Nanobody mutants against a sigma-70 region 2 protein

The target is an RNA polymerase sigma-70 region 2 domain-containing protein from Bacillota.

Target sequence: MFDSLLDKARAGDKASKEEIINRLQPLIISSIRRYYNKPKEYEDLIQDGNLIILECIEDYEPSKGVHFLGYVKTMLRYLYLDKHKTKIHHSLNEVVGDGEVE

Starting nanobody, numbered sequentially along the chain: EVQLVESGGGLVQPGGSLTLSCAASGFTFTIYALAWYRQAPGKKRELVAGIDFKGNTKYMDSVKGRFTISRDNAKNSVYLQMNSLRAEDTAVYYCARGRRGDDFDDNDYKSWGQGTLVTVSS

Backbone model:
Amino acid sequence: MFDSLLDKARAGDKASKEEIINRLQPLIISSIRRYYNKPKEYEDLIQDGNLIILECIEDYEPSKGVHFLGYVKTMLRYLYLDKHKTKIHHSLNEVVGDGEVE
Amino acid sequence: EVQLVESGGGLVQPGGSLTLSCAASGFTFTIYALAWYRQAPGKKRELVAGIDFKGNTKYMDSVKGRFTISRDNAKNSVYLQMNSLRAEDTAVYYCARGRRGDDFDDNDYKSWGQGTLVTVSS
């Protein structure tokens, strides 16, 4: 179960941390494509995403009522939007019609 | 390892000014909310000011207009400019990092510095 893997990773188990990162690679790739799609930078962007997952493992609080994957998705979005600061104005214009997803 | 190191505290007269600094390392600074908390002797720790990853700020009522929080993402630093200081501002001030970029909830801060003492006294 993913919860058991997460418990081990939060206790410091390196293999469990690596397994979570491996399982979440599709989420990293989709976040890059959505928020800061720079194909020539993918290797660096993926490593930045891996670091965020490690930080999320350390910081996750189940008692706050948010699922781990939702927490990670939010933090990856912040990461890649932040890298896209000078282009955020163009992206915001394109996202204006997405207001139905609150 | 997340580290937050506060500096700039000291003794200052009422009406004076002081700038607190917090140097951060060991995490992806730019995407987290940061805050200053304070704790006076015998009192609970309270949120003084917060700044989210977009630069939006929040202040407790008693410091609004006198204190300014800011962040410098290039230096991984957060600052608290304190003007028009009063005796009731005497406390140990702590820099804190939130779990997320946009959360100012008092109980959602995960990492704290050692604190820097601010004494406002004649």

All structures and rankings here are computed predictions, and none comes from an experiment.

The first mutant carries R100A and D102Y in the binder's CDR3, where R100 rests on the target's Y71 and M75 and D102 hydrogen-bonds to its Y78. It ranks far higher than the start, and both mutations are kept. The pose shifts: the A100 backbone hydrogen-bonds to target D59 and Y71, while Y102 lies against target E61, K64 and Y71 and bonds to the E61 backbone. The small alanine may let the loop settle closer while the tyrosine anchors it, though their shares cannot be separated.

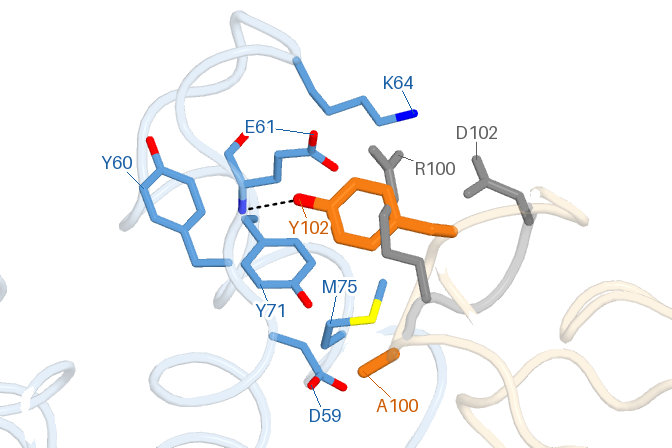
R100A and D102Y near target D59, E61, K64 and Y71, with the old binder laid onto the new pose (old side chains gray, new ones orange, target residues blue). In every panel, a dashed line is a polar contact in that particular model; the text goes by what most predictions agree on, which may be fewer bonds.

F27H and A100Y change a CDR1 residue that grazes target E55 and the alanine just placed against target D59. This mutant ranks far lower than the best design so far and is dropped. It has no reliable predicted pose, so contacts offer no explanation, but a tyrosine may not fit where the backbone approaches the target so closely.

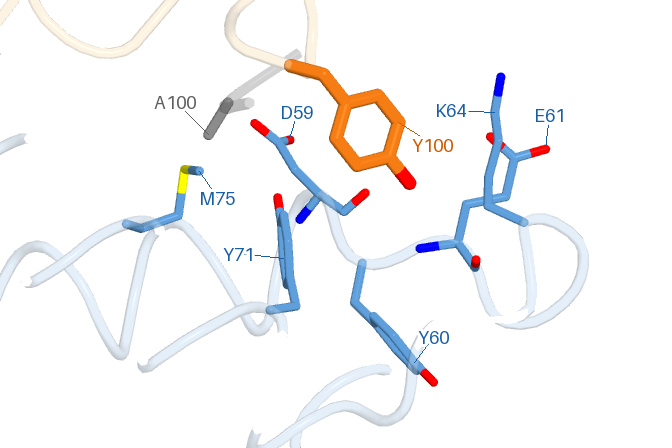
A100Y laid onto the earlier design's pose, near target D59, Y60 and Y71.

Next come I31L and G101V. Binder I31 sits against target I52 and M75, and G101 only brushes M75. The pair ranks far lower. L31 moves to target Y78 and L79, V101 meets target T74, M75 and Y78, and binder T30, Y32 and F53 each lose some packing. Added bulk at 101 may displace its neighbours, or leucine may fit the isoleucine's site poorly.

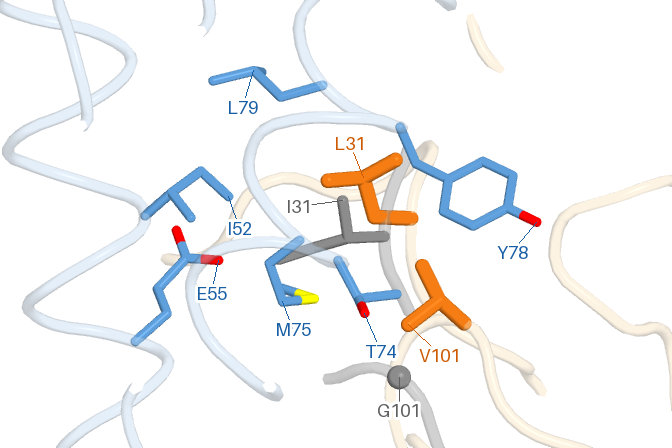
I31L and G101V with target I52, T74, M75, Y78 and L79.

T30V replaces a threonine lying against target D82, and R99K an arginine that touches target D59 and pairs with E61, close to the target's positive K64. The mutant ranks higher and becomes the best design so far. V30 still touches D82, and K99 keeps the salt bridge, giving up a hydrogen bond to the D59 backbone but no longer sitting close to K64. Reduced repulsion is a plausible reason, although V30 may contribute.

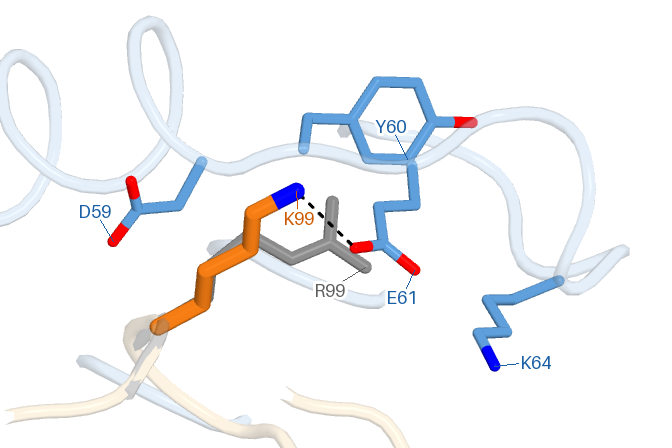
R99K with target D59, Y60, E61 and K64.

F53L, in CDR2, alters a ring resting on target M75 and Y78, while F104I and Y109V alter CDR3 residues with no lasting target contact. Together they rank higher, and all three are carried forward. L53 covers the same target residues, and binder K110 gains salt bridges to target E58 and D59. The benefit may be indirect, through a CDR3 that presents K110 better, but no single mutation can be credited.

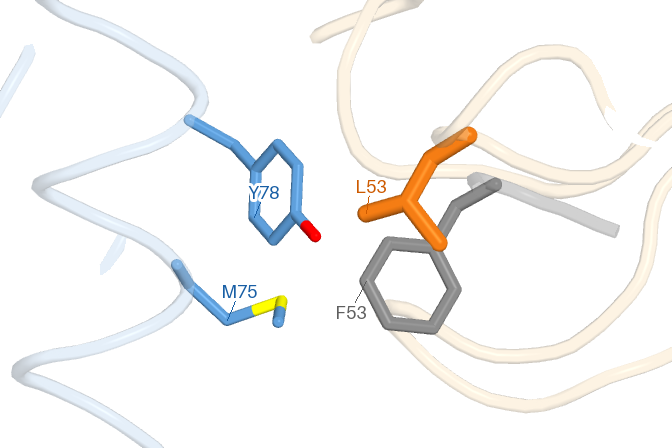
F53L with target M75 and Y78.

T28I comes with K99V. Binder T28 touches target I52 and hydrogen-bonds to E55 through both side chain and backbone, and K99 pairs with target E61. The result ranks lower and is set aside. I28 lies on target L51 and I52 without bonding to E55, and V99 touches only D59. Greasy side chains probably make poor substitutes for polar partners of these acidic residues.

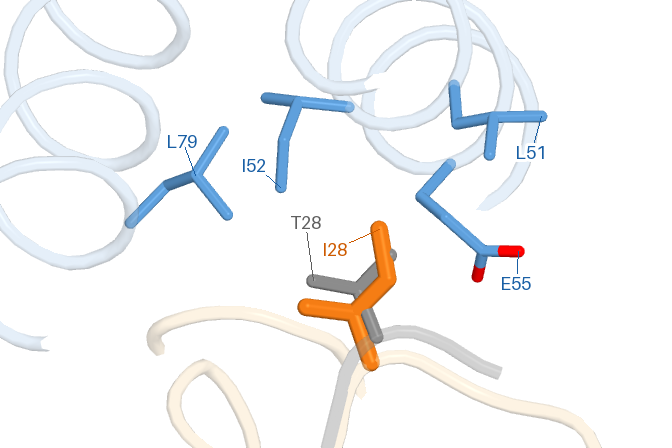
T28I with target L51, I52, E55 and L79.

Y32F, L53E and K99E change the tyrosine that hydrogen-bonds to target E55, the leucine on target M75 and Y78, and the lysine paired with target E61. This combination ranks far lower. The prediction cannot place the binder with confidence. Chemistry suggests several causes: F32 lacks the bonding hydroxyl, E53 brings charge to a hydrophobic patch, and E99 would face the target's acidic D59 and E61.

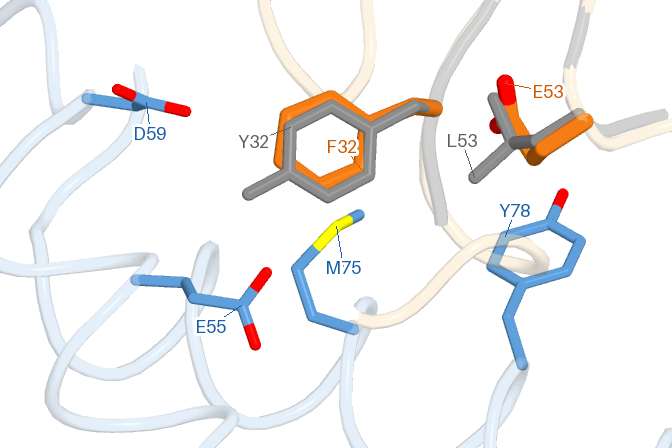
L53E and Y32F laid onto the earlier design's pose, near target E55, D59, M75 and Y78.

Y32H and L53H again replace the partners of target E55 and of M75 and Y78, joined by D103P at a position without steady contact. The ranking is about level, so the best design so far stands. H32 preserves the hydrogen bond to E55, and H53 stays on Y78 while leaving M75. Position 32 seems to need a hydrogen-bonding group more than tyrosine itself.

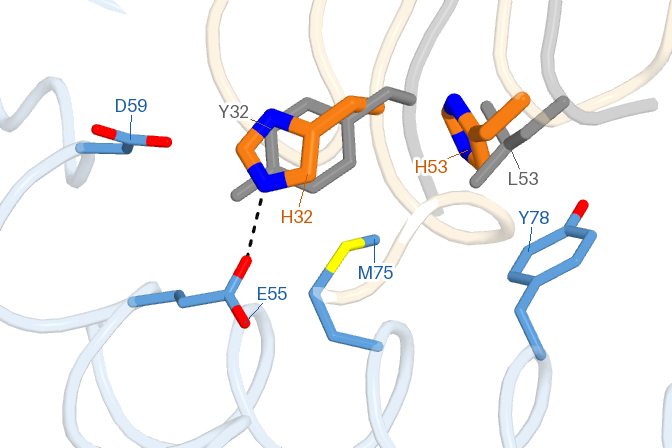
Y32H and L53H with target E55, D59, M75 and Y78.

Y32G removes the side chain bonded to target E55, and K99I removes the charge paired with target E61. The mutant ranks far lower. G32 makes no stable contact, and I99 touches E61 without a salt bridge. Binder Y102 also loses its hold on E61, and A100 its packing against target D59, which suggests that the disturbance spreads along CDR3.

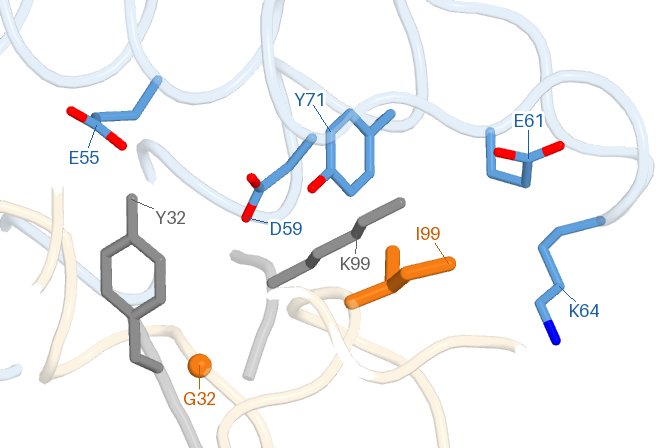
K99I and Y32G with target E55, D59, E61, K64 and Y71.

Another mutant combines Y32P, K54N and D108T. Beforehand, Y32 bonds to target E55, K54 leans on target Y78, and D108 sits near the like charge of target E61. It ranks lower. The pose shifts, P32 loses contact, and N54 and T108 only skim the target. Binder F29 gains contact with target L51 and I52, but T28 lets go of I52 and E55. Losing the bonds around E55 probably outweighs any relief from removing the aspartate.

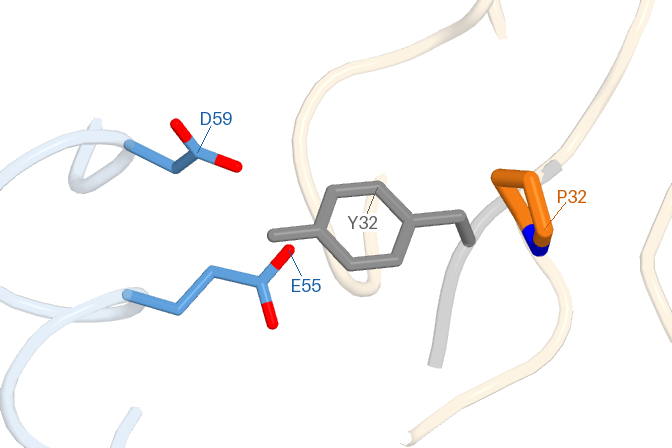
Y32P with target E55 and D59.

K99Y and G101W put aromatic rings in place of the lysine paired with target E61 and the glycine beside target M75. These rank far lower than the best design so far. W101 spreads across target V66, Y71, T74 and M75, yet binder Y102 comes away from E61 and Y71, and Y99 touches only target D59. As with G101V, new contacts at 101 seem to come at the expense of existing ones, though the lost salt bridge may matter as much.

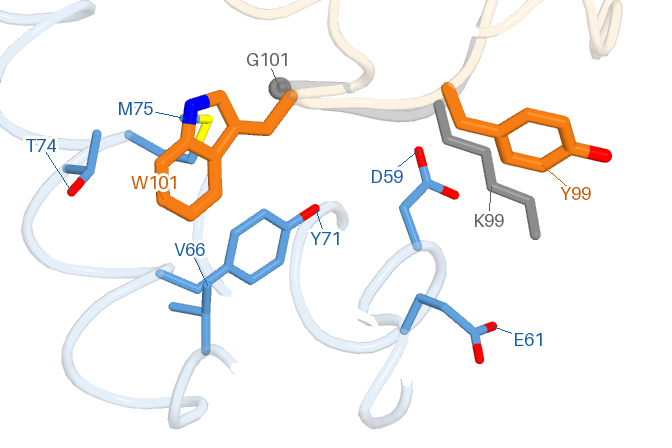
G101W and K99Y with target D59, E61, V66, Y71, T74 and M75.

In F27Y, T28N and K54F, the outgoing residues respectively graze target E55, hydrogen-bond to it, and rest on target Y78. The trio ranks far lower. Y27 reaches target L51 and F54 stays on Y78, but N28 keeps only the contact with target I52, and binder Y32 no longer packs against E55. A looser fit of CDR1 around E55 is the likely cost.

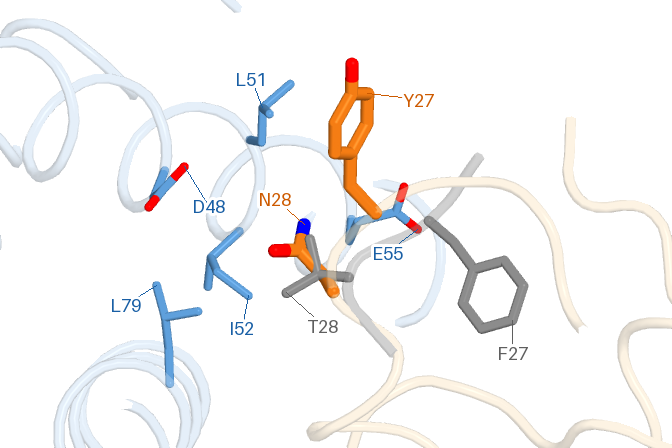
T28N and F27Y with target L51, I52 and E55.

F27I, L53N and Y102G affect the light contact with target E55, the leucine on target M75 and Y78, and the tyrosine set against target E61, K64 and Y71. This mutant also ranks far lower. I27 still grazes E55 and N53 keeps only Y78, while G102 has no steady contact and binder K110 loses its salt bridge to target E58. Since H53 leaves M75 with little effect, the missing tyrosine is the stronger suspect.

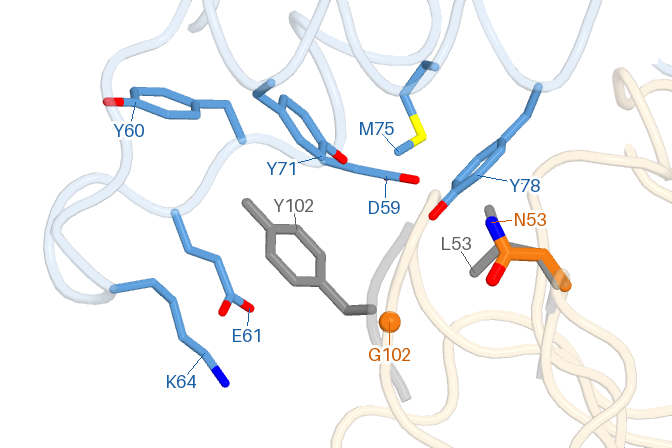
Y102G and L53N with target E61, K64, Y71, M75 and Y78.

I31W enlarges the residue lying on target I52 and M75, and K99D reverses the charge facing target D59 and E61. The pair ranks far lower, and no dependable pose emerges. Tryptophan may be too large for the site, and aspartate would be expected to repel the target's acids.

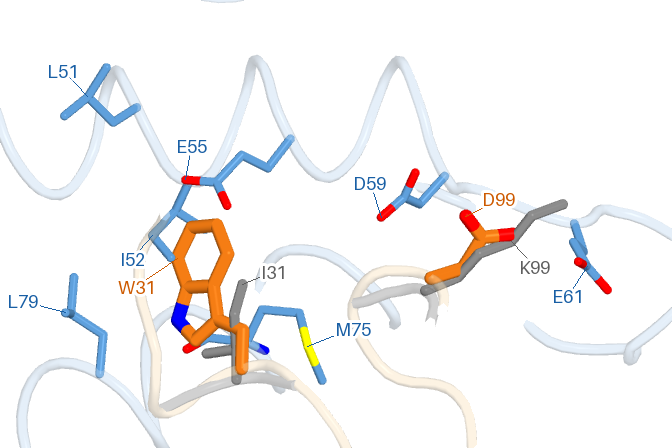
I31W and K99D laid onto the earlier design's pose, near target I52, D59, E61 and M75.

Y102L and K110H replace the tyrosine bonded to the target's E61 backbone and the lysine bridging its E58 and D59. The design ranks far lower with them. L102 just reaches target E61 and K64, and H110 holds no contact. Leucine's side chain cannot hydrogen-bond, and histidine is shorter than lysine and mostly uncharged, so both probably weaken the predicted binding.

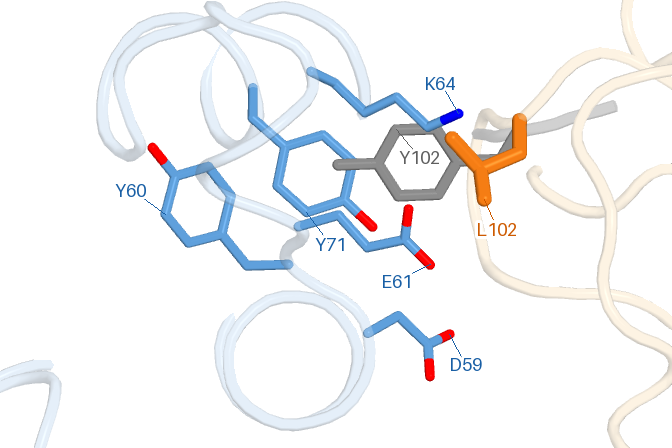
Y102L with target E61, K64 and Y71.

T28P and Y102R change the threonine bonded to target E55 and the tyrosine against target E61, K64 and Y71. The ranking is essentially unchanged, and neither is adopted. P28 loses the hydrogen bonds but, unlike I28 or N28, stays against E55, also touching target L51 and I52. R102 pairs with E61 and bonds to the backbone of target D59, while binder R97 and K110 gain salt bridges to E55. These new interactions plausibly offset what is lost.

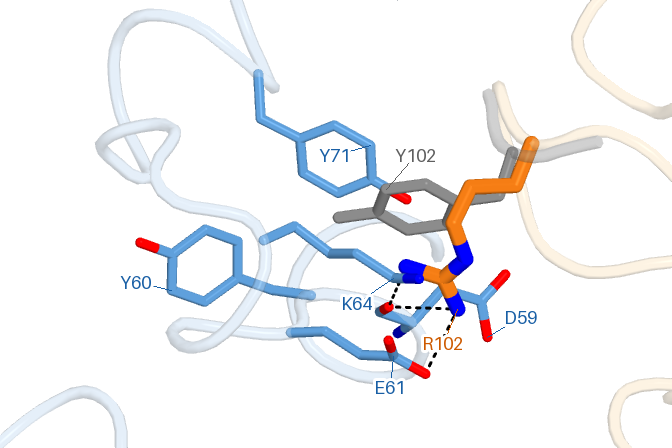
Y102R with target D59, E61, K64 and Y71.

The best design overall carries T30V, F53L, R99K, R100A, D102Y, F104I and Y109V. It ranks far higher than the start, and its interface is predicted with confidence.

Final sequence: EVQLVESGGGLVQPGGSLTLSCAASGFTFVIYALAWYRQAPGKKRELVAGIDLKGNTKYMDSVKGRFTISRDNAKNSVYLQMNSLRAEDTAVYYCARGKAGYDIDDNDVKSWGQGTLVTVSS

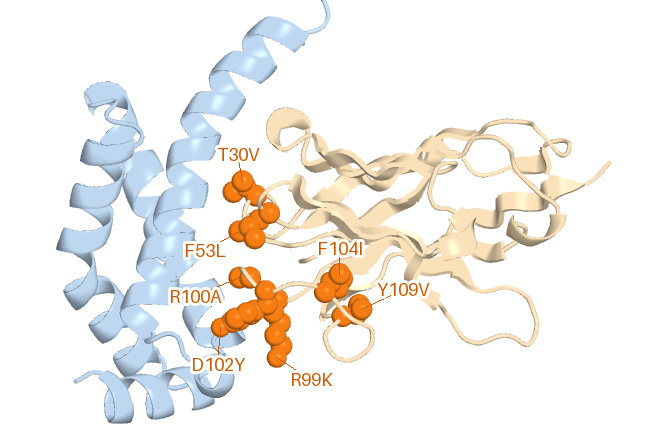
The final complex, with the target pale blue, the binder pale orange and the side chains that differ from the start as orange spheres.

The predictions favor a binder that meets the target's acidic E55, E58, D59 and E61 with positive charges and hydrogen bonds. In CDR3, that means lysines at 99 and 110, small residues at 100 and 101, and a large hydrogen-bonding side chain at 102, either tyrosine or possibly arginine. In CDR1, they favor threonine or possibly proline at 28 and tyrosine or histidine at 32, all of which stay in touch with target E55. Binder V30, I31 and L53 supply moderately sized hydrophobic cover for the target's I52, M75, Y78 and L79.

The predictions disfavor acidic or uncharged residues at binder position 99, bulk at 100 or 101, leucine or tryptophan at 31, a residue at 102 without side-chain hydrogen bonding, and changes that pull CDR1 away from target E55. Because every mutant combines mutations, these preferences are inferences from patterns across the designs.